The target was an antitoxin VbhA domain-containing protein from Hymenobacter, possibly a single domain of a longer chain. Its binding site combined a helical surface with neighboring loops and the N-terminal tail. The binder was a 120-residue nanobody, numbered here sequentially rather than by an antibody scheme.

Target: MKTPFNPLPEGLSEAEVSARLKRQRCAEWGVAVAALGGSPPSSEIIAELQRYVDGEITLAEFAFADDFPAYQAVVTRERLAA

Starting nanobody: QVQLVETGGGLVQAGGSLRLSCAASGNISSINDMGWFRQAPGKQRELVAAITYSGFAGYADSVKGRFTISRDNTKGSVYLQMNSLKPEDTAVYYCAAASGWTGSGGITYWGRGTQVTVSS

Computed backbone of the complex, before any changes:
């Protein structure tokens, strides 16, 4: 399965796995939107999205909102998944 | 190199349905994400739907609940089922595919487009 994000670490609870996979799907959607639009995200943006997937930051804390054209698509996807 | 060809466009009355297909050829294994964009006369091209390699789909607000994107990774194909069509959906519809996720490593491929015209 092709994804820019790291495999899940071992030892996570079922709830933690579910939460991380949900965030990963939202982030993957945003990456797809950006790449299809001709502006694939930089490696720095992918690294920041990985922090979101891992639960280290929220989307409100995401540092590249202005430089990531699909940021609003990720925010919207997360809200609908809630 | 990847080539994309759209089929299934045409003229349809409002409330009708169409199914768009997009066939990829060439280096299909390099394709990650696929999607559909559209461009109406005098407007900028806009995203309609995108689907990740693993099959997670999403839609523009204007088409949610009416359109469904799907893909066949083996064939390198993507499809758009369009139901409850409105005159506002009239546009040239473009298939797109992306080969990567990061700047210099990613290439976006576009089809030539297929016209969809929805009469009132």
């Amino acid at each position: 399965m092709k994804t820019p994000f790291n495999p899940l670490p071992e030892g996570l609870s079922e709830a933690e796995v579910s939460a991380r996979l949900k965030r990963q799907r939202c982030a993957e959607w945003g990456v797809a939107v950006a790449a299809l639009g001709g502006s694939p995200p930089s490696s720095e943006i992918i690294a920041e999205l990985q922090r979101y997937v891992d639960g280290e930051i929220t989307l409100a804390e995401f540092a590249f909102a202005d430089d990531f054209p699909a940021y609003q698509a990720v925010v919207t996807r997360e809200r609908l998944a809630a | 190199q990847v080539q994309l060809v759209e089929t299934g466009g045409g003229l349809v009355q409002a409330g009708g349905s169409l199914r768009l297909s997009c066939a990829a050829s060439g280096n299909i294994s390099s394709i990650n994400d696929m999607g559909w964009f559209r461009q109406a006369p005098g407007k900028q091209r806009e995203l309609v739907a995108a689907i990740t390699y693993s099959g997670f789909a999403g839609y523009a607000d204007s088409v949610k609940g009416r359109f469904t994107i799907s893909r066949d990774n083996t064939k390198g194909s993507v499809y758009l089922q369009m139901n409850s069509l409105k005159p506002e959906d009239t546009a040239v519809y473009y298939c797109a595919a992306a080969s990567g996720w990061t700047g210099s490593g990613g290439i976006t491929y576009w089809g030539r487009g297929t016209q969809v015209t929805v009469s009132s």

Every structure and binding outcome here was a prediction, with no measured affinity behind it.

In the starting model, the nanobody's CDR1 met the target's K2, A32 and L36, while CDR2 reached K2, R25, E28, W29 and R77. CDR3 stretched from the target's tail across V31, A35 and L36 to P41. Each mutant was built on the current lead and compared with it.

## Mutant 1: D33W+T102F

With D33W+T102F, the complex was predicted to be far more loosely bound. The binder's D33 had rested against target A32 and L36, and its T102 had grazed the target's P40, P41, S43 and I46. The mutant could not be placed reliably, so crowding by the new aromatic rings was only a possible explanation. The starting design remained the lead.

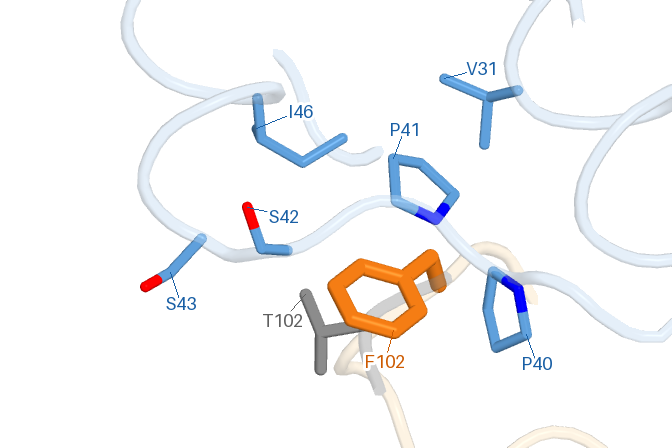
The binder's T102F near target P40, P41, S43 and I46, with the old side chain gray, the new one orange and target residues blue. Only one of the repeated predictions is pictured each time, with dashes for its possible hydrogen bonds; a bond that most other predictions lack is treated as absent in the text.

## Mutant 2: F56N+G103N

Swapped into the current lead, F56N+G103N boosted predicted binding. In CDR2, F56 had leaned on the target's R25, whereas asparagine hydrogen-bonded to the R25 backbone and to R77. A small amide plausibly suited this polar patch. In CDR3, N103 kept glycine's backbone hydrogen bond to target P41 and added contact along P40, P41 and S42. Either substitution could have driven the gain, and both were carried forward.

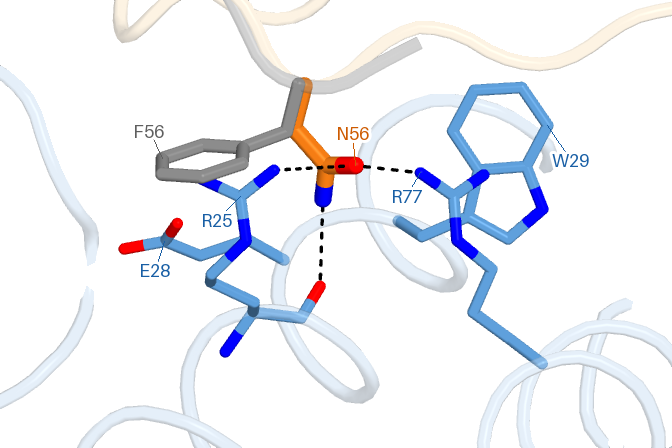
The binder's F56N beside target R25, E28, W29 and R77.

## Mutant 3: T52L+N103S

In the T52L+N103S variant, the binder's modelled hold was stronger. Its T52 had only brushed the target's E28 and A32, but leucine settled against both and against W29. The longer, nonpolar side chain probably covered this helix face better. S103 gave up asparagine's packing while keeping the backbone bond to target P41, and the binder's N56 lost its bond to R25. This mutant became the lead.

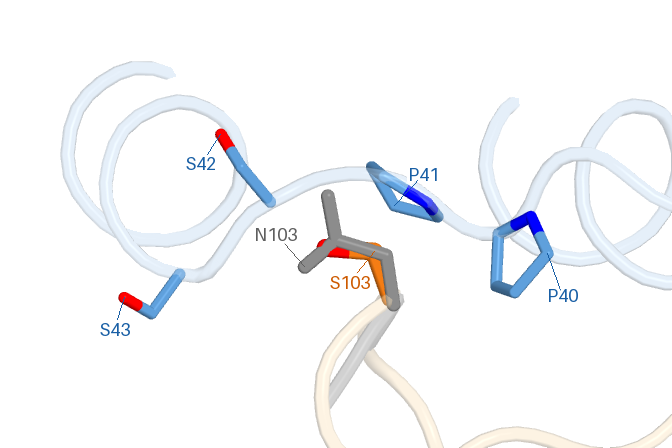
The binder's N103S beside target P40, P41, S42 and S43.

## Mutant 4: G35Y+L52R

According to the prediction, G35Y+L52R made the binder far worse at holding the target, and no dependable complex emerged. The binder's G35 had just reached target L36, perhaps leaving no room for a ring. Arginine also put a charge where L52 had lain against the target's E28, W29 and A32. Neither was kept.

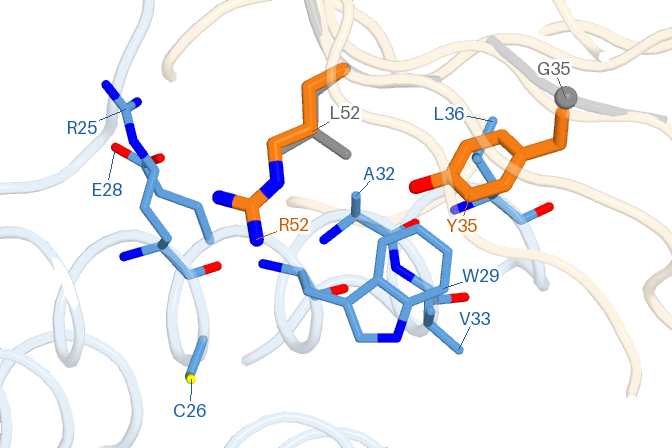
The binder's G35Y and L52R, overlaid on the earlier pose, near target E28, W29, A32 and L36.

## Mutant 5: Y53P+T108S

The computed effect of Y53P+T108S was strongly unfavorable, with the binding geometry left uncertain. The binder's Y53 had lain against target K2, while T108 had hydrogen-bonded to the target's A35 backbone and touched L36 and G38. Proline may have distorted CDR2, and serine lacked threonine's methyl group for packing. The lead stood.

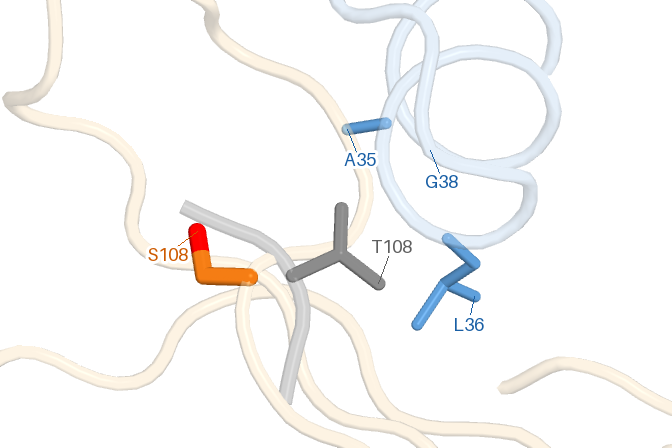
The binder's T108S, overlaid on the earlier pose, near target A35, L36 and G38.

## Mutant 6: A57E+T108I

With A57E+T108I, the modelled complex seemed much more loosely bound. E57 kept alanine's backbone bond to target R77 but formed no salt bridge. I108, lacking a hydroxyl, still touched target L36 but lost the A35 bond and the G38 contact. The binder's T102 and S103 also let go of target P41, S42 and S43, and new contacts with the target's tail apparently did not compensate. The pair was dropped.

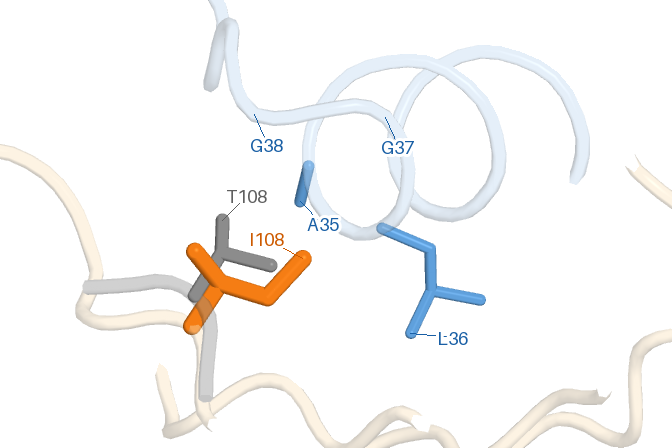
The binder's T108I beside target A35, L36, G37 and G38.

## Mutant 7: W101Y+S103D

Introduced into the current lead, W101Y+S103D sharply impaired predicted binding. Like tryptophan, Y101 nestled against the target's K2, T3, P4 and V31, and it added a hydrogen bond to the K2 backbone. D103 kept the bond to target P41 and picked up P40 and S42. The binder's T102 did slip off target S42 and S43, but the contacts hardly explained so large a decline. Neither substitution was retained.

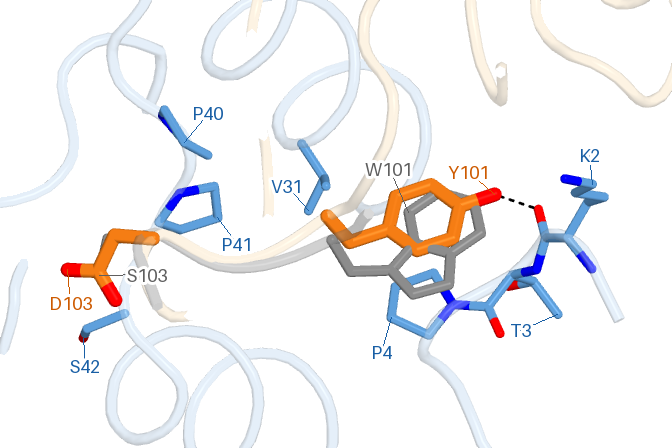
The binder's W101Y and S103D among target K2, P4, V31, P40, P41 and S42.

## Mutant 8: I31Y+W101N

In the I31Y+W101N variant, the predicted hold was far weaker, and the binder had no trustworthy position. Its I31 had made a backbone hydrogen bond to target K2, and W101 had spanned the target's tail and V31. A small, polar asparagine probably could not replace that broad ring, though Y31 may have contributed. The lead was unchanged.

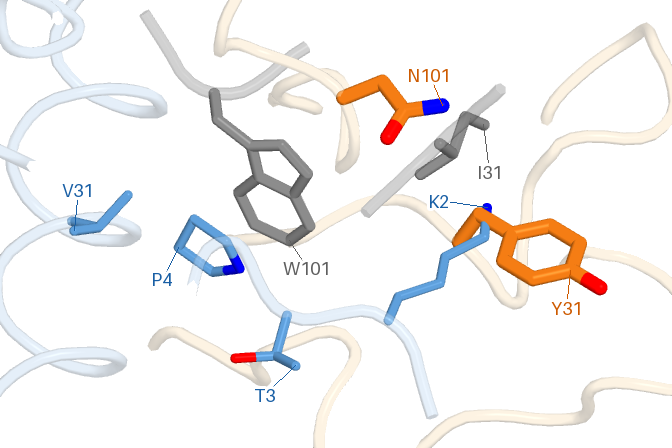
The binder's I31Y and W101N, overlaid on the earlier pose, near target K2, T3, P4 and V31.

## Mutant 9: S29D+G35F

By the prediction, S29D+G35F left the binder much worse at holding the target, without a reliable docked structure. The binder's S29 had bonded to target K2 through its backbone, which aspartate could in principle also do. That cast more suspicion on the ring replacing G35 near target L36. Both were discarded.

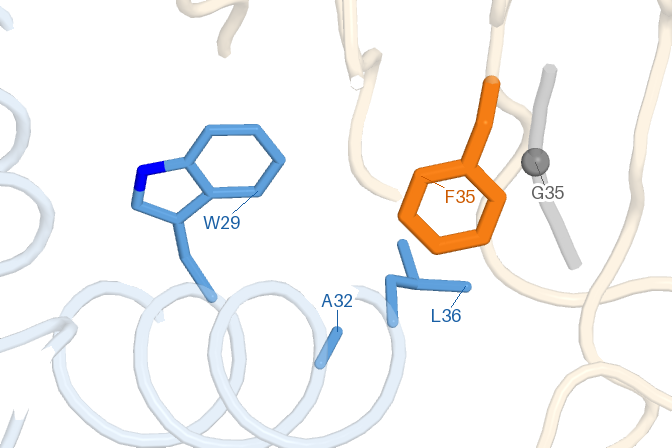
The binder's G35F near target W29, A32 and L36.

## Mutant 10: D33W+G35F

For D33W+G35F, the predicted effect on binding was heavily unfavorable, and the arrangement of the complex was again unresolved. The binder's D33 and G35 had both faced target L36, with D33 also meeting A32. Large rings here may have kept the helix from seating against the nanobody. The lead stayed.

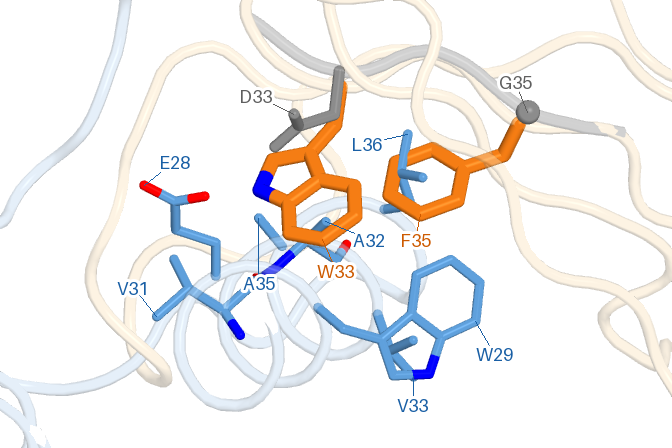
The binder's D33W and G35F, overlaid on the earlier pose, near target W29, A32, A35 and L36.

## Mutant 11: S30L+S54R

With S30L+S54R, the complex was computed to be far less tightly bound. The binder's S30 had skimmed target K2, while leucine found no lasting partner. R54 formed a salt bridge with target E28, where serine had made no consistent contact. However, the binder's I31, T102 and S103 lost their links to target K2, S43 and P41, respectively, which may have outweighed the charge pair. The mutant was set aside.

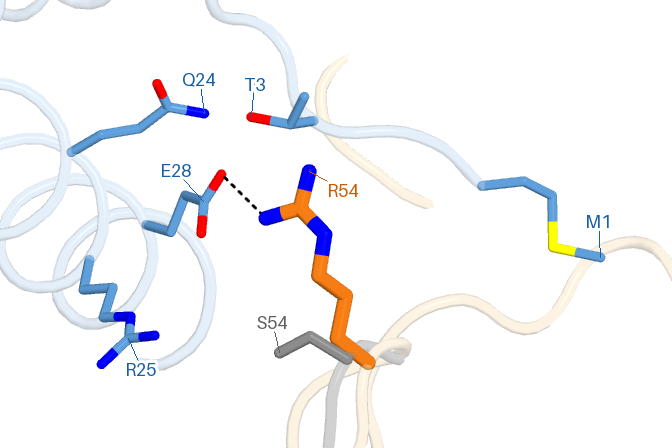
The binder's S54R near target Q24, R25 and E28.

## Mutant 12: L52V+Y53F

Placed in the current lead, L52V+Y53F greatly reduced predicted binding. The shorter V52 still touched target W29 but no longer reached E28 or A32. F53 kept tyrosine's contact with target K2 and added M1. Together with mutant 3, this suggested that leucine's reach mattered, although the missing tyrosine hydroxyl could also have counted. The lead kept L52 and Y53.

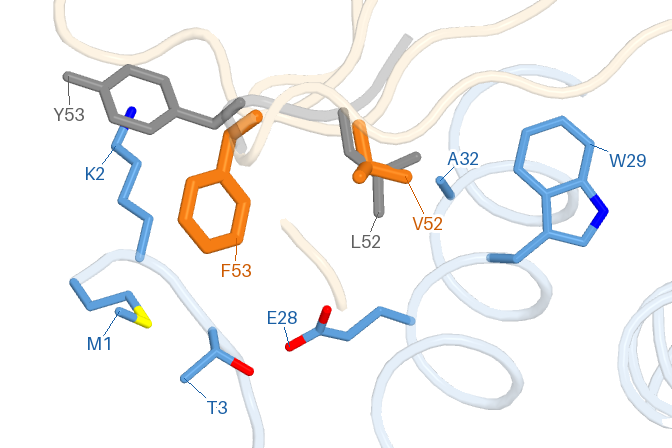
The binder's L52V and Y53F near target M1, K2, E28, W29 and A32.

## Mutant 13: G35A+A50Q

In the G35A+A50Q variant, the computed hold was much weaker, and the binder sat differently. Its residue 35 traded a light touch on target L36 for contact with W29. The binder's A50 had rested on that tryptophan, whereas Q50 hydrogen-bonded to it and reached target R77 and L80. The original fit may have depended on small residues at these positions, and the lead kept both.

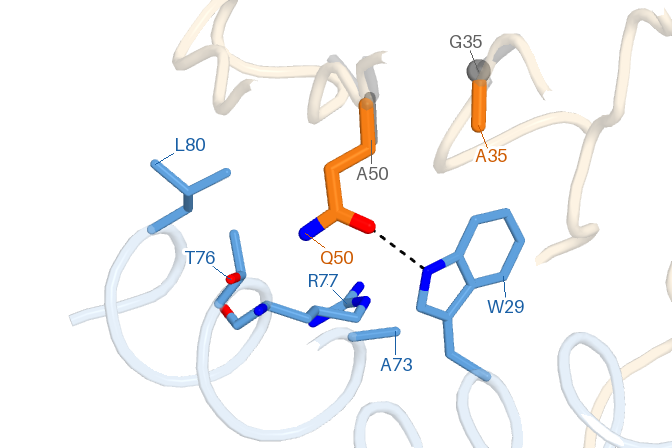
The binder's G35A and A50Q near target W29, R77 and L80, with the old binder overlaid on the new pose.

## Mutant 14: S103L+T108S

The prediction had S103L+T108S holding the target far less well. The binder's L103 lost the backbone bond to target P41 and merely grazed S43, while T102 came away from S42 and S43. S108 hydrogen-bonded to the target's A35 and G38 backbones but lost threonine's packing against L36 and G38. CDR3 seemed less snugly seated, and neither substitution was adopted.

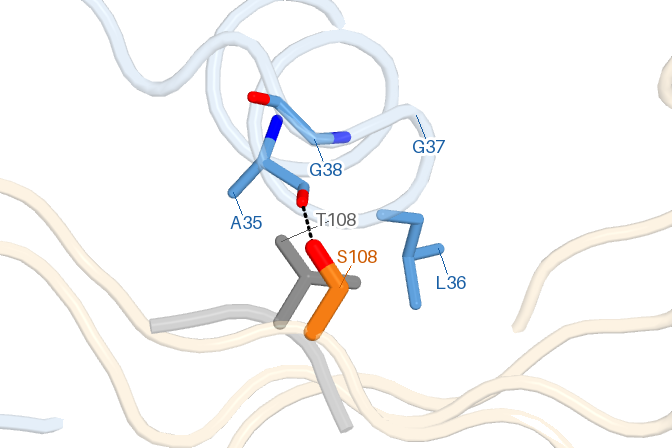
The binder's T108S near target A35, L36, G37 and G38.

## Mutant 15: D33Y+G58D

The modelled effect of D33Y+G58D was strongly unfavorable. Y33 extended aspartate's contacts with target A32 and L36 to V31 and A35. Where the binder's G58 had brushed target W29 and R77, D58 pressed against both and formed a salt bridge with R77. Despite these and other gains, the binder's I31, F37 and L52 lost touch with target K2, G37 and W29, respectively. The added bulk may have shifted the fit, and the lead remained.

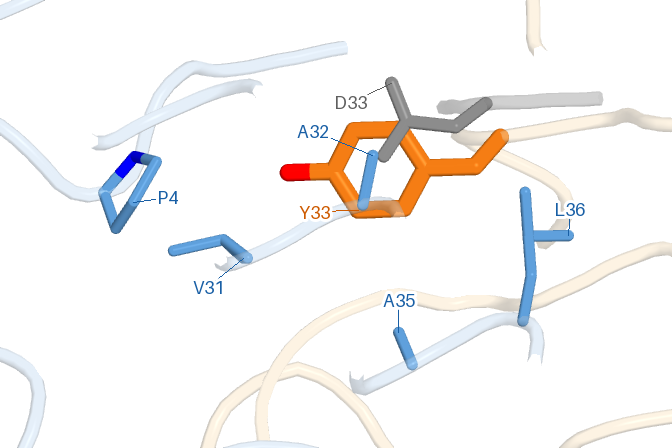
The binder's D33Y beside target V31, A32, A35 and L36.

## Mutant 16: I31Y+T102Y

With I31Y+T102Y, the predicted complex was much looser. The binder's Y31 lay against target K2 but lacked isoleucine's backbone bond to it. Y102 exchanged threonine's contact with target S42 and S43 for a glancing one with P40 and P41, and S103 lost its P41 bond. As in mutant 1, a ring at 102 may have fitted poorly. Neither was carried forward.

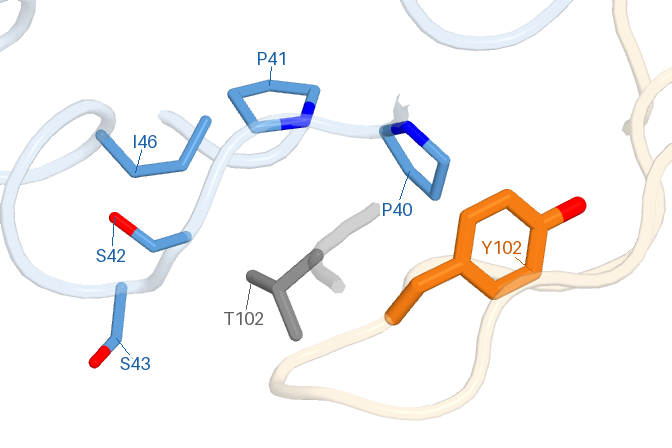
The binder's T102Y near target P40, P41, S42 and S43.

## Mutant 17: I31V+Y53W

Swapped into the current lead, I31V+Y53W impaired predicted binding. V31 lost isoleucine's backbone bond to target K2, while W53 kept tyrosine's K2 contact and added T3. The binder's W101 gained target I46, but T102 and S103 detached from P41, S42 and S43. Those losses probably outweighed the extra aromatic contact, and the pair was not kept.

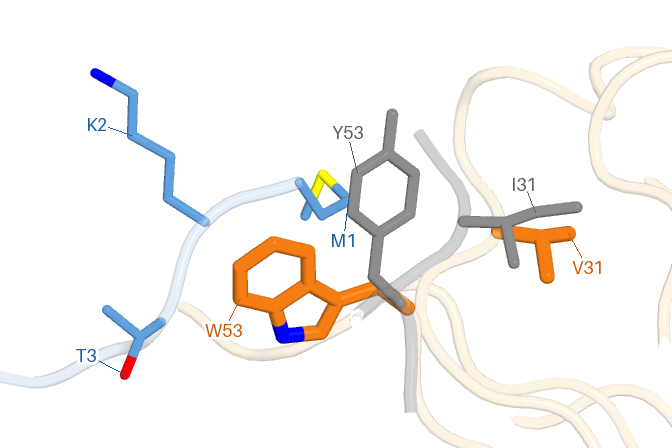
The binder's I31V and Y53W beside target M1, K2 and T3.

## What the target wanted

The best design was mutant 3, which carried T52L+F56N+G103S relative to the start and was predicted to bind far better, with a confidently modelled interface.

Final nanobody: QVQLVETGGGLVQAGGSLRLSCAASGNISSINDMGWFRQAPGKQRELVAAILYSGNAGYADSVKGRFTISRDNTKGSVYLQMNSLKPEDTAVYYCAAASGWTSSGGITYWGRGTQVTVSS

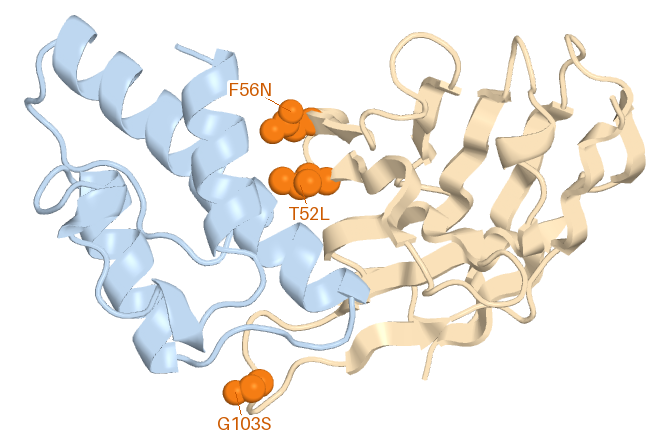
The final complex, with the target pale blue, the binder pale orange and side chains that differ from the start as orange spheres.

Because substitutions came in pairs, the preferences at single positions remained inferences. Along the target's helix, the predictions favored leucine at binder position 52, spanning E28, W29 and A32, with compact residues at 33, 35 and 50. The binder's F37, L47 and A98 supplied nonpolar contact around target V33 to G37, and T108 offered both a hydroxyl for the A35 backbone and a methyl for packing. Near target R77, the favored design had a small, polar N56 and a backbone bond from A57.

At the target's tail, the predictions favored the binder's aromatic W101 and Y53, plus backbone bonds from S29 and I31 to K2. Along target P41 to S43, they favored a compact T102 and a small, uncharged residue at 103 that preserved the backbone bond to P41.

They argued against rings at binder positions 33, 35 and 102, and against trading established contacts for new ones. Even added salt bridges to target E28 or R77 came with much weaker predicted binding when the hold on K2 and other parts of the site gave way.